Designing a nanobody against an ArsR family regulator

The target is a DNA-binding transcriptional regulator of the ArsR family from Alphaproteobacteria.

Target sequence: MAERLSCETANLQARIDEASAFLKKLSNPDRLLICCALCDGERSVRELEDLLGIRQPGLSQQLAELREAGLVSARKAGKQVFYQLADPRVSRFISTMHDLFCS

Starting nanobody, numbered sequentially along the chain: QWQLVESGGGLVQAGGSLRLSCTASGFTDGDYDTGWYRQTAGNEREWVAFIIPKFLAKYADSVKGRFTISRDNAKNTVYLQMNSLKPEDTAVYYCAAFLKHKGRLSWGQGTPVTVSS

Co-folded model of the target and the binder:
Amino acid sequence: MAERLSCETANLQARIDEASAFLKKLSNPDRLLICCALCDGERSVRELEDLLGIRQPGLSQQLAELREAGLVSARKAGKQVFYQLADPRVSRFISTMHDLFCS
Amino acid sequence: QWQLVESGGGLVQAGGSLRLSCTASGFTDGDYDTGWYRQTAGNEREWVAFIIPKFLAKYADSVKGRFTISRDNAKNTVYLQMNSLKPEDTAVYYCAAFLKHKGRLSWGQGTPVTVSS
């Protein structure tokens, strides 16, 4: 045990660090609600603004945080930008949160 | 044709309560997102509250702690419970619904709410 971690222990630590980073991004209420709104499919930036009432530039800043973290992705369609969940763990996390807080 | 019908508006004194209802026809549960906007004369419609998928609700800062949105899926009805009403809550309240991939909100005809001081 001269090294800090064995191969299995080092793999476990990397998984904990990944989970912690994931949770930190979703701890913001606006980012969490954006992800909830995307659980049923993609939405345009305009749709998200209309649904959530988040004023610009705050909505764009939160979408940028989520995109840079790999939790959402964007596609352009003409003048509109559409967002969708990009990490399958997000919808599972939201489902679990729903079960914990909305029962 | 799809319709949203609001009810429950009226005149109430400051500090009072009202419960607005919005019944949807032609929609099925899970086909739309729904919530409330309000409008004073000469102004754009103001976002008030929406139900986000998985039963989460979001509120405008001006109504947090006073208004509660809820949904009865069996009746295709969304409610806005408005407590501790203030004169600045005076507006026409519109039920709004967002069909996915349509790119626009659908509106009811509005129900007026007047809060007197």

Every structure and effect described here is a computed prediction rather than a measurement.

Should Lys54 to Ser be a priority when choosing binders to make? In the nanobody's CDR2, Lys54 rests against target His98 and forms a backbone hydrogen bond with it. No, predicted binding falls, and the starting design remains the template, the best design so far. The variant cannot be placed reliably, but serine may be too short to cover the histidine.

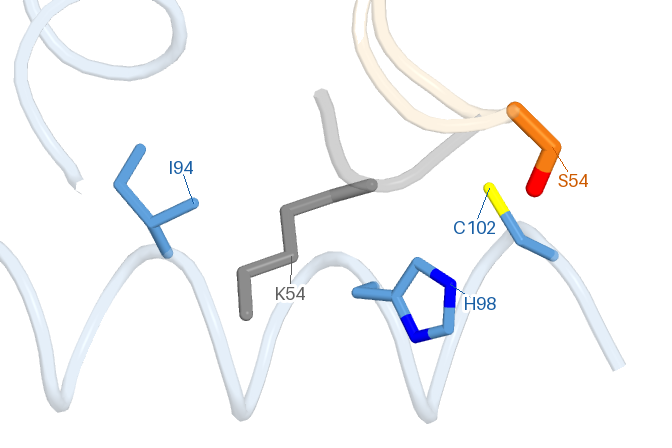
Lys54 to Ser overlaid on the template's pose near target Ile94, His98 and Cys102, with the old side chain gray, the new one orange and target residues blue. These views use one predicted model apiece and draw its polar contacts as dashes; the text counts only contacts that most of the models share.

Is binding preserved in the Pro53 to Asn variant? This CDR2 proline lies against target Ala37. Predicted binding is preserved and improved, and the variant becomes the template. Asn53 hydrogen-bonds to the target's Cys36 backbone and Arg43, and touches its Asp40. The amide probably helps by both donating and accepting hydrogen bonds, which proline's ring cannot do.

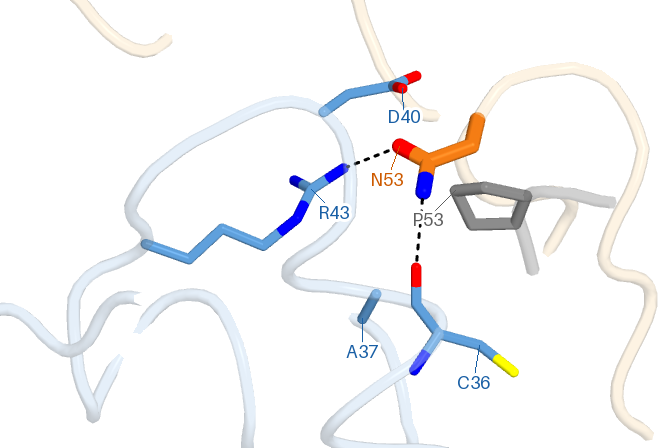
Pro53 to Asn beside target Cys36, Ala37, Asp40 and Arg43.

Does Leu105 to Asn improve binding? In CDR3, Leu105 sits against target Asp50. No, it makes predicted binding much worse, and leucine stays. Asn105 gains a hydrogen bond to Asp50, but nanobody Asn53 and Phe98 lose contact with target Asp40 and Glu47, respectively. The new bond apparently cannot replace leucine's fit.

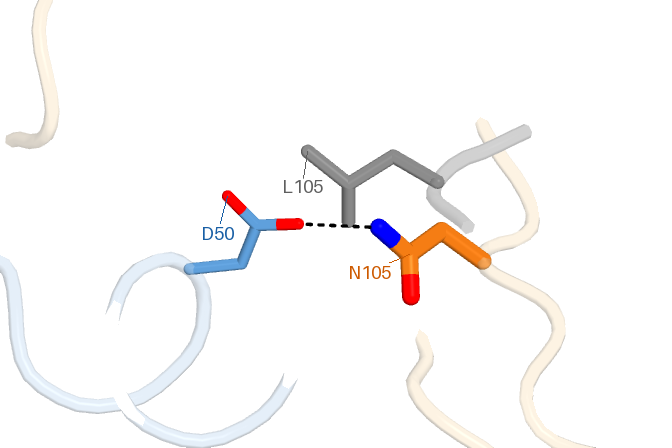
Leu105 to Asn beside target Asp50.

Is Lys100 to Trp harmful or helpful to the complex? This CDR3 lysine forms a salt bridge with target Glu47 while lying near the target's positive Arg43. It is predicted to be very harmful and is dropped. No dependable binding arrangement emerges, plausibly because a bulky neutral ring replaces the charge that pairs with Glu47.

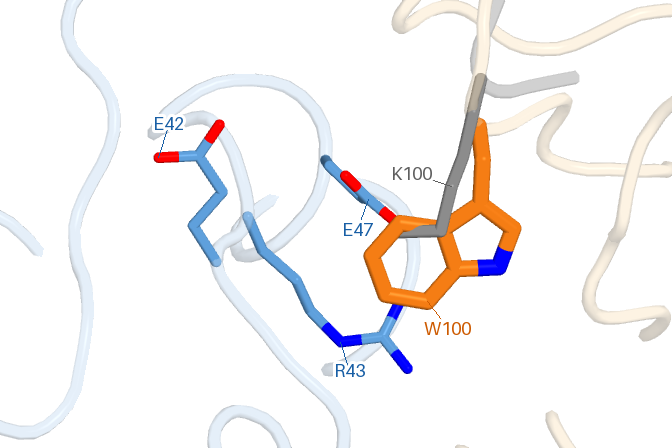
Lys100 to Trp overlaid on the template's pose near target Glu42, Arg43 and Glu47.

Does Phe50 to Glu deserve priority? Phe50, in CDR2, presses against target Leu51. No, expected binding falls sharply, so the template stands. The modelled complex is too uncertain to read, but a carboxylate is probably a poor partner for leucine, since it would shed water with little compensation.

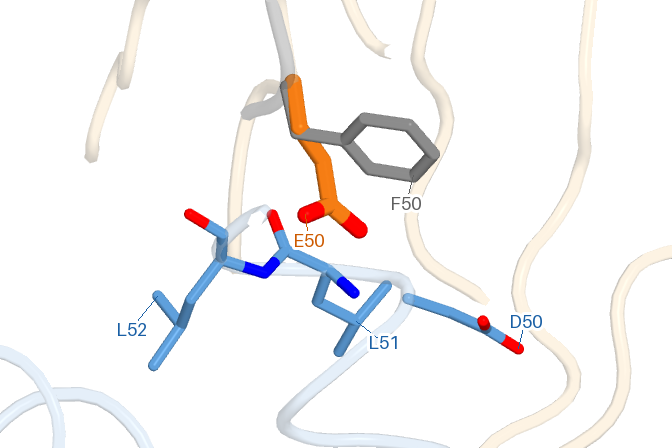
Phe50 to Glu overlaid on the template's pose near target Asp50, Leu51 and Leu52.

Does binding survive Leu105 to Ile? The template's leucine contacts target Asp50. No, predicted binding is greatly reduced, and leucine is retained. There is no trustworthy structure to explain why. Isoleucine is similarly hydrophobic but branches closer to the backbone, which suggests that shape matters here.

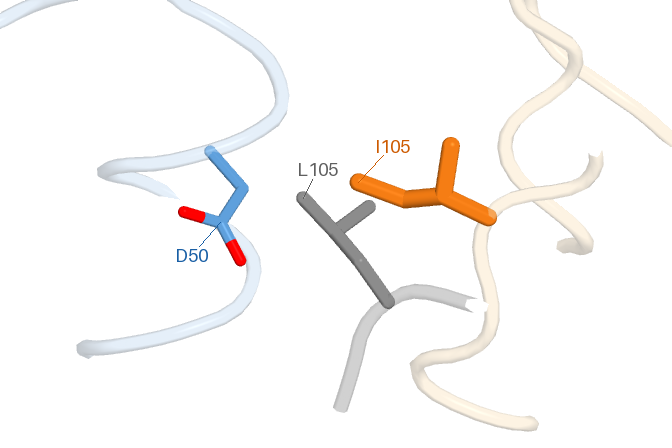
Leu105 to Ile beside target Asp50.

Does Ile52 to Trp strengthen binding? This CDR2 isoleucine nestles among target Ala37, Leu51 and Leu52. No, computed binding is far worse, and the substitution is discarded. The variant's placement is uncertain, but an indole may be too large for this nonpolar patch of helical residues.

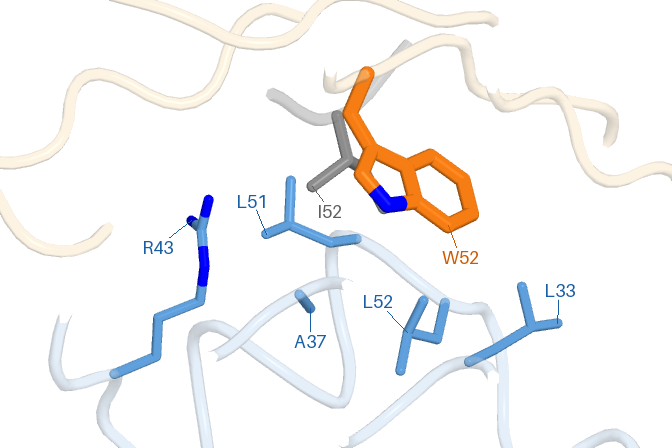
Ile52 to Trp with target Leu33, Ala37, Arg43, Leu51 and Leu52.

Does Gly103 to Pro hurt or help the complex? In CDR3, Gly103 only grazes target Arg46 and Gln80. It hurts badly in the prediction, so glycine stays. Such faint contacts do not explain the loss, and the variant has no reliable pose. Proline's ring may forbid a loop conformation that glycine allows.

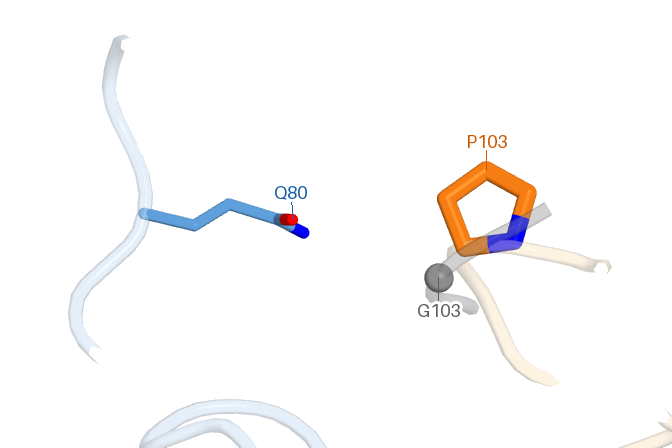
Gly103 to Pro overlaid on the template's pose near target Gln80.

Is there reason to prioritize Phe98 to Arg? This CDR3 ring lies across target Glu47, Asp50 and Leu51. Not particularly: predicted binding is about the same, and the template keeps phenylalanine. Arg98 forms a salt bridge with target Asp50, but leaves Leu51 and sits near the target's positive Arg43. Nanobody Tyr37 and Trp47 also lose hydrogen bonds to the target backbone, so gains and losses may cancel.

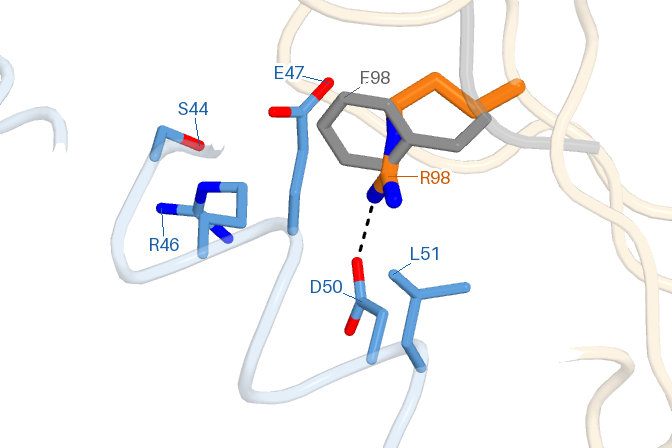
Phe98 to Arg with target Ser44, Arg46, Glu47, Asp50 and Leu51.

Is binding maintained with Phe55 to Trp? Phe55, in CDR2, leans on target His98. It is predicted to be maintained and improved, making this the new template. Trp55 keeps that contact and reaches target Cys36, which nanobody Leu56 now touches too. The larger ring probably covers more of this surface.

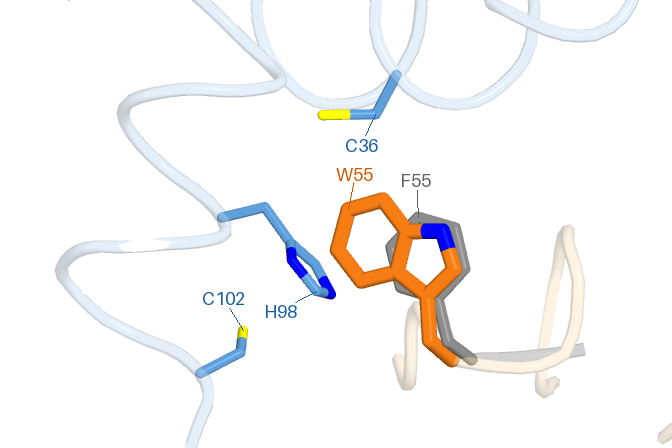
Phe55 to Trp near target Cys36, His98 and Cys102.

Does Lys58 to Asp improve binding? This CDR2 lysine runs along target Leu33 and Leu52 and hydrogen-bonds to the latter's backbone. No, predicted binding is much weaker, and the template is unchanged. With no dependable pose, the cause is a guess: a short, negative side chain may suit neither the leucines nor a backbone carbonyl.

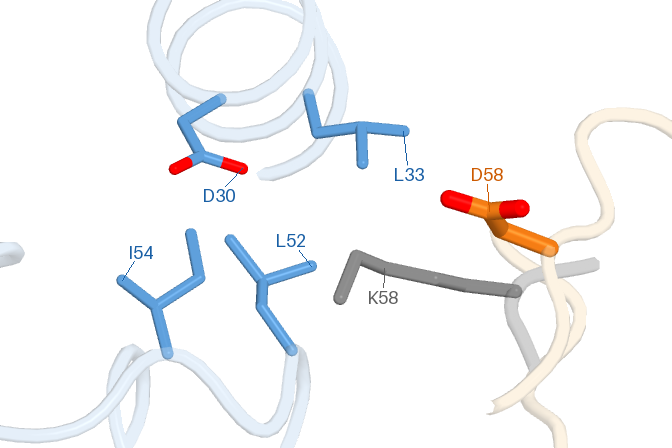
Lys58 to Asp with target Asp30, Leu33, Leu52 and Ile54.

Is Leu105 to Glu helpful or harmful? The nanobody's leucine still rests on target Asp50. It is strongly harmful to predicted binding and is not kept. The new contacts are uncertain, but repulsion from Asp50 could add to the loss of leucine's shape, which neither asparagine nor isoleucine seems able to replace.

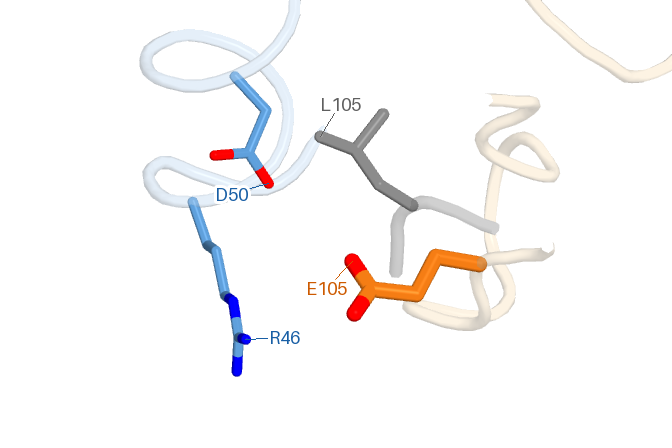
Leu105 to Glu near target Arg46 and Asp50.

Should a variant combining Phe98 to Tyr and Leu105 to Asn be prioritized? In this template, Phe98 touches target Glu47 and Leu51, and Leu105 touches target Asp50. No, expected binding drops steeply, and neither substitution carries forward. Tyr98 hydrogen-bonds to Asp50, but Asn105 makes no lasting contact, and nanobody Tyr37 and Trp47 lose hydrogen bonds to the target backbone. Asn105 is the likelier cause, given its result alone, while tyrosine's own effect is unknown.

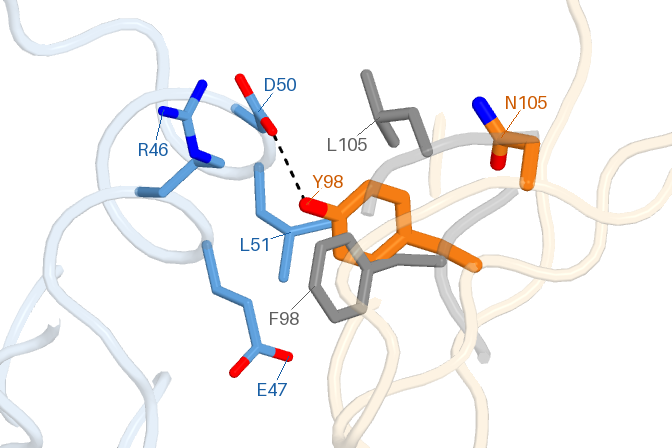
Phe98 to Tyr and Leu105 to Asn with target Arg46, Glu47, Asp50 and Leu51.

Is binding preserved with Lys102 to Leu? This CDR3 lysine has no consistent contact with the target. Predicted binding is preserved and improved, so Leu102 joins the template. The leucine makes no stable contact either, while nanobody Lys100 gains packing against target Glu47 and nanobody Phe98 loses it against target Leu51. These shifts do not clearly explain the gain, which may come indirectly through the loop.

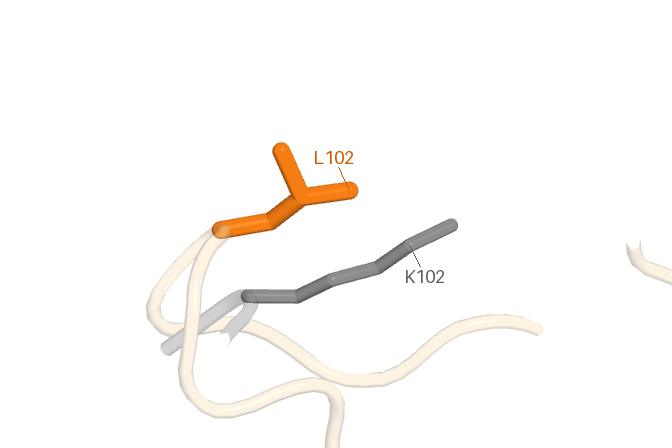
Lys102 to Leu, with no target residue close enough to be drawn.

Do Ala57 to Leu and Lys58 to Asn together improve binding? In CDR2, Ala57 makes no regular target contact, while Lys58 touches target Leu33 and Leu52 and hydrogen-bonds to the Leu52 backbone. Yes, predicted binding improves, and both enter the template. Leu57 also lacks a steady partner, Asn58 keeps only the Leu33 contact, and nanobody Asn53 gains a hydrogen bond to the backbone of target Ala37. The loop may settle more favorably, but neither substitution can be credited alone.

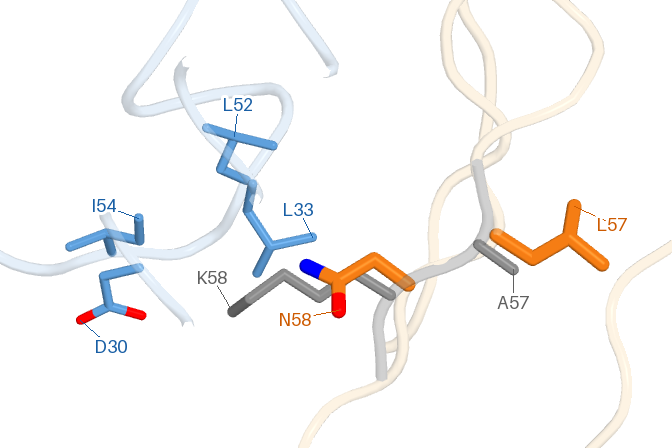
Ala57 to Leu and Lys58 to Asn with target Asp30, Leu33, Leu52 and Ile54.

Is Asn53 to Glu harmful or helpful? Asn53 hydrogen-bonds to target Arg43 and the backbone of target Cys36 and Ala37, and touches the target's Asp40. It is predicted to be harmful, so asparagine stays. Glu53 forms a salt bridge with Arg43, but loses the backbone bonds and brings negative charge near Asp40. Those costs probably outweigh the new pairing.

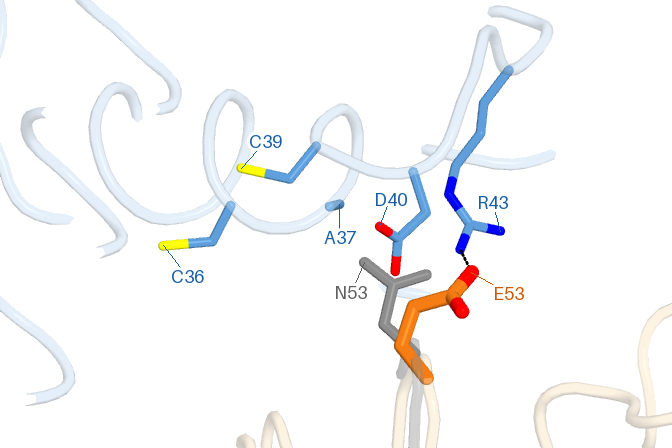
Asn53 to Glu with target Cys36, Ala37, Cys39, Asp40 and Arg43.

Is Asp33 to Arg worth prioritizing? This CDR1 aspartate forms a salt bridge with target Arg43, touches target Leu51 and lies near target Glu47. No, predicted binding falls sharply, and aspartate is retained. The variant has no convincing placement. Reversing the charge likely turns attraction to Arg43 into repulsion, outweighing any benefit near Glu47.

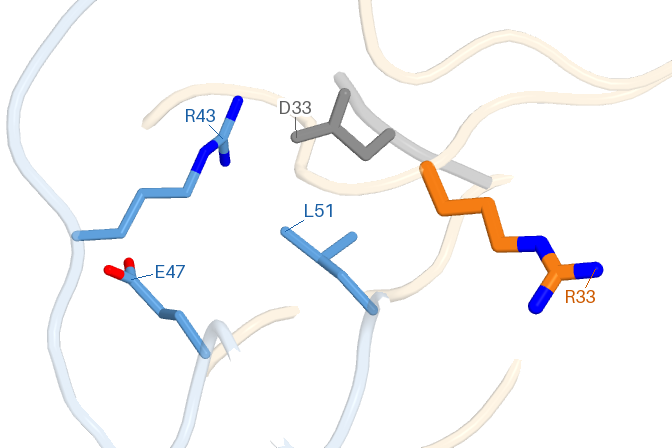
Asp33 to Arg near target Arg43, Glu47 and Leu51.

The best design overall carries Pro53 to Asn, Phe55 to Trp, Ala57 to Leu, Lys58 to Asn and Lys102 to Leu. It is predicted to bind far better than the starting nanobody, with a confidently modelled interface.

Final sequence: QWQLVESGGGLVQAGGSLRLSCTASGFTDGDYDTGWYRQTAGNEREWVAFIINKWLLNYADSVKGRFTISRDNAKNTVYLQMNSLKPEDTAVYYCAAFLKHLGRLSWGQGTPVTVSS

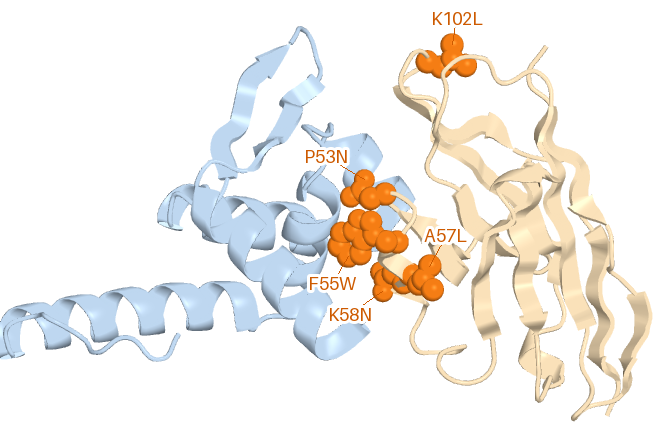
The whole final complex, with the target pale blue, the nanobody pale orange and side chains that differ from the start as orange spheres.

Against this target, the predictions favor closely fitting nonpolar side chains on the helical surface formed by its Leu33, Cys36, Ala37, Leu51 and Leu52. Nanobody Trp47, Phe50, Ile52 and Leu56 supply them, and a large aromatic at nanobody position 55 spans target Cys36 and His98. Around this center, the modelled interface uses an amide at nanobody position 53 and framework Tyr37 and Trp47 to bond with the target backbone. It also pairs nanobody Asp33 with target Arg43, and nanobody Lys100 with target Glu47.

Elsewhere in the nanobody, the predictions favor keeping Lys54, Gly103 and Leu105, adding Leu102, and taking Leu57 and Asn58 together, while position 98 accepts phenylalanine or arginine. They disfavor acidic residues at nanobody positions 50, 53, 58 and 105, tryptophan at 52 or 100, and arginine at 33. A new hydrogen bond or salt bridge is best judged against the packing and backbone bonds it displaces.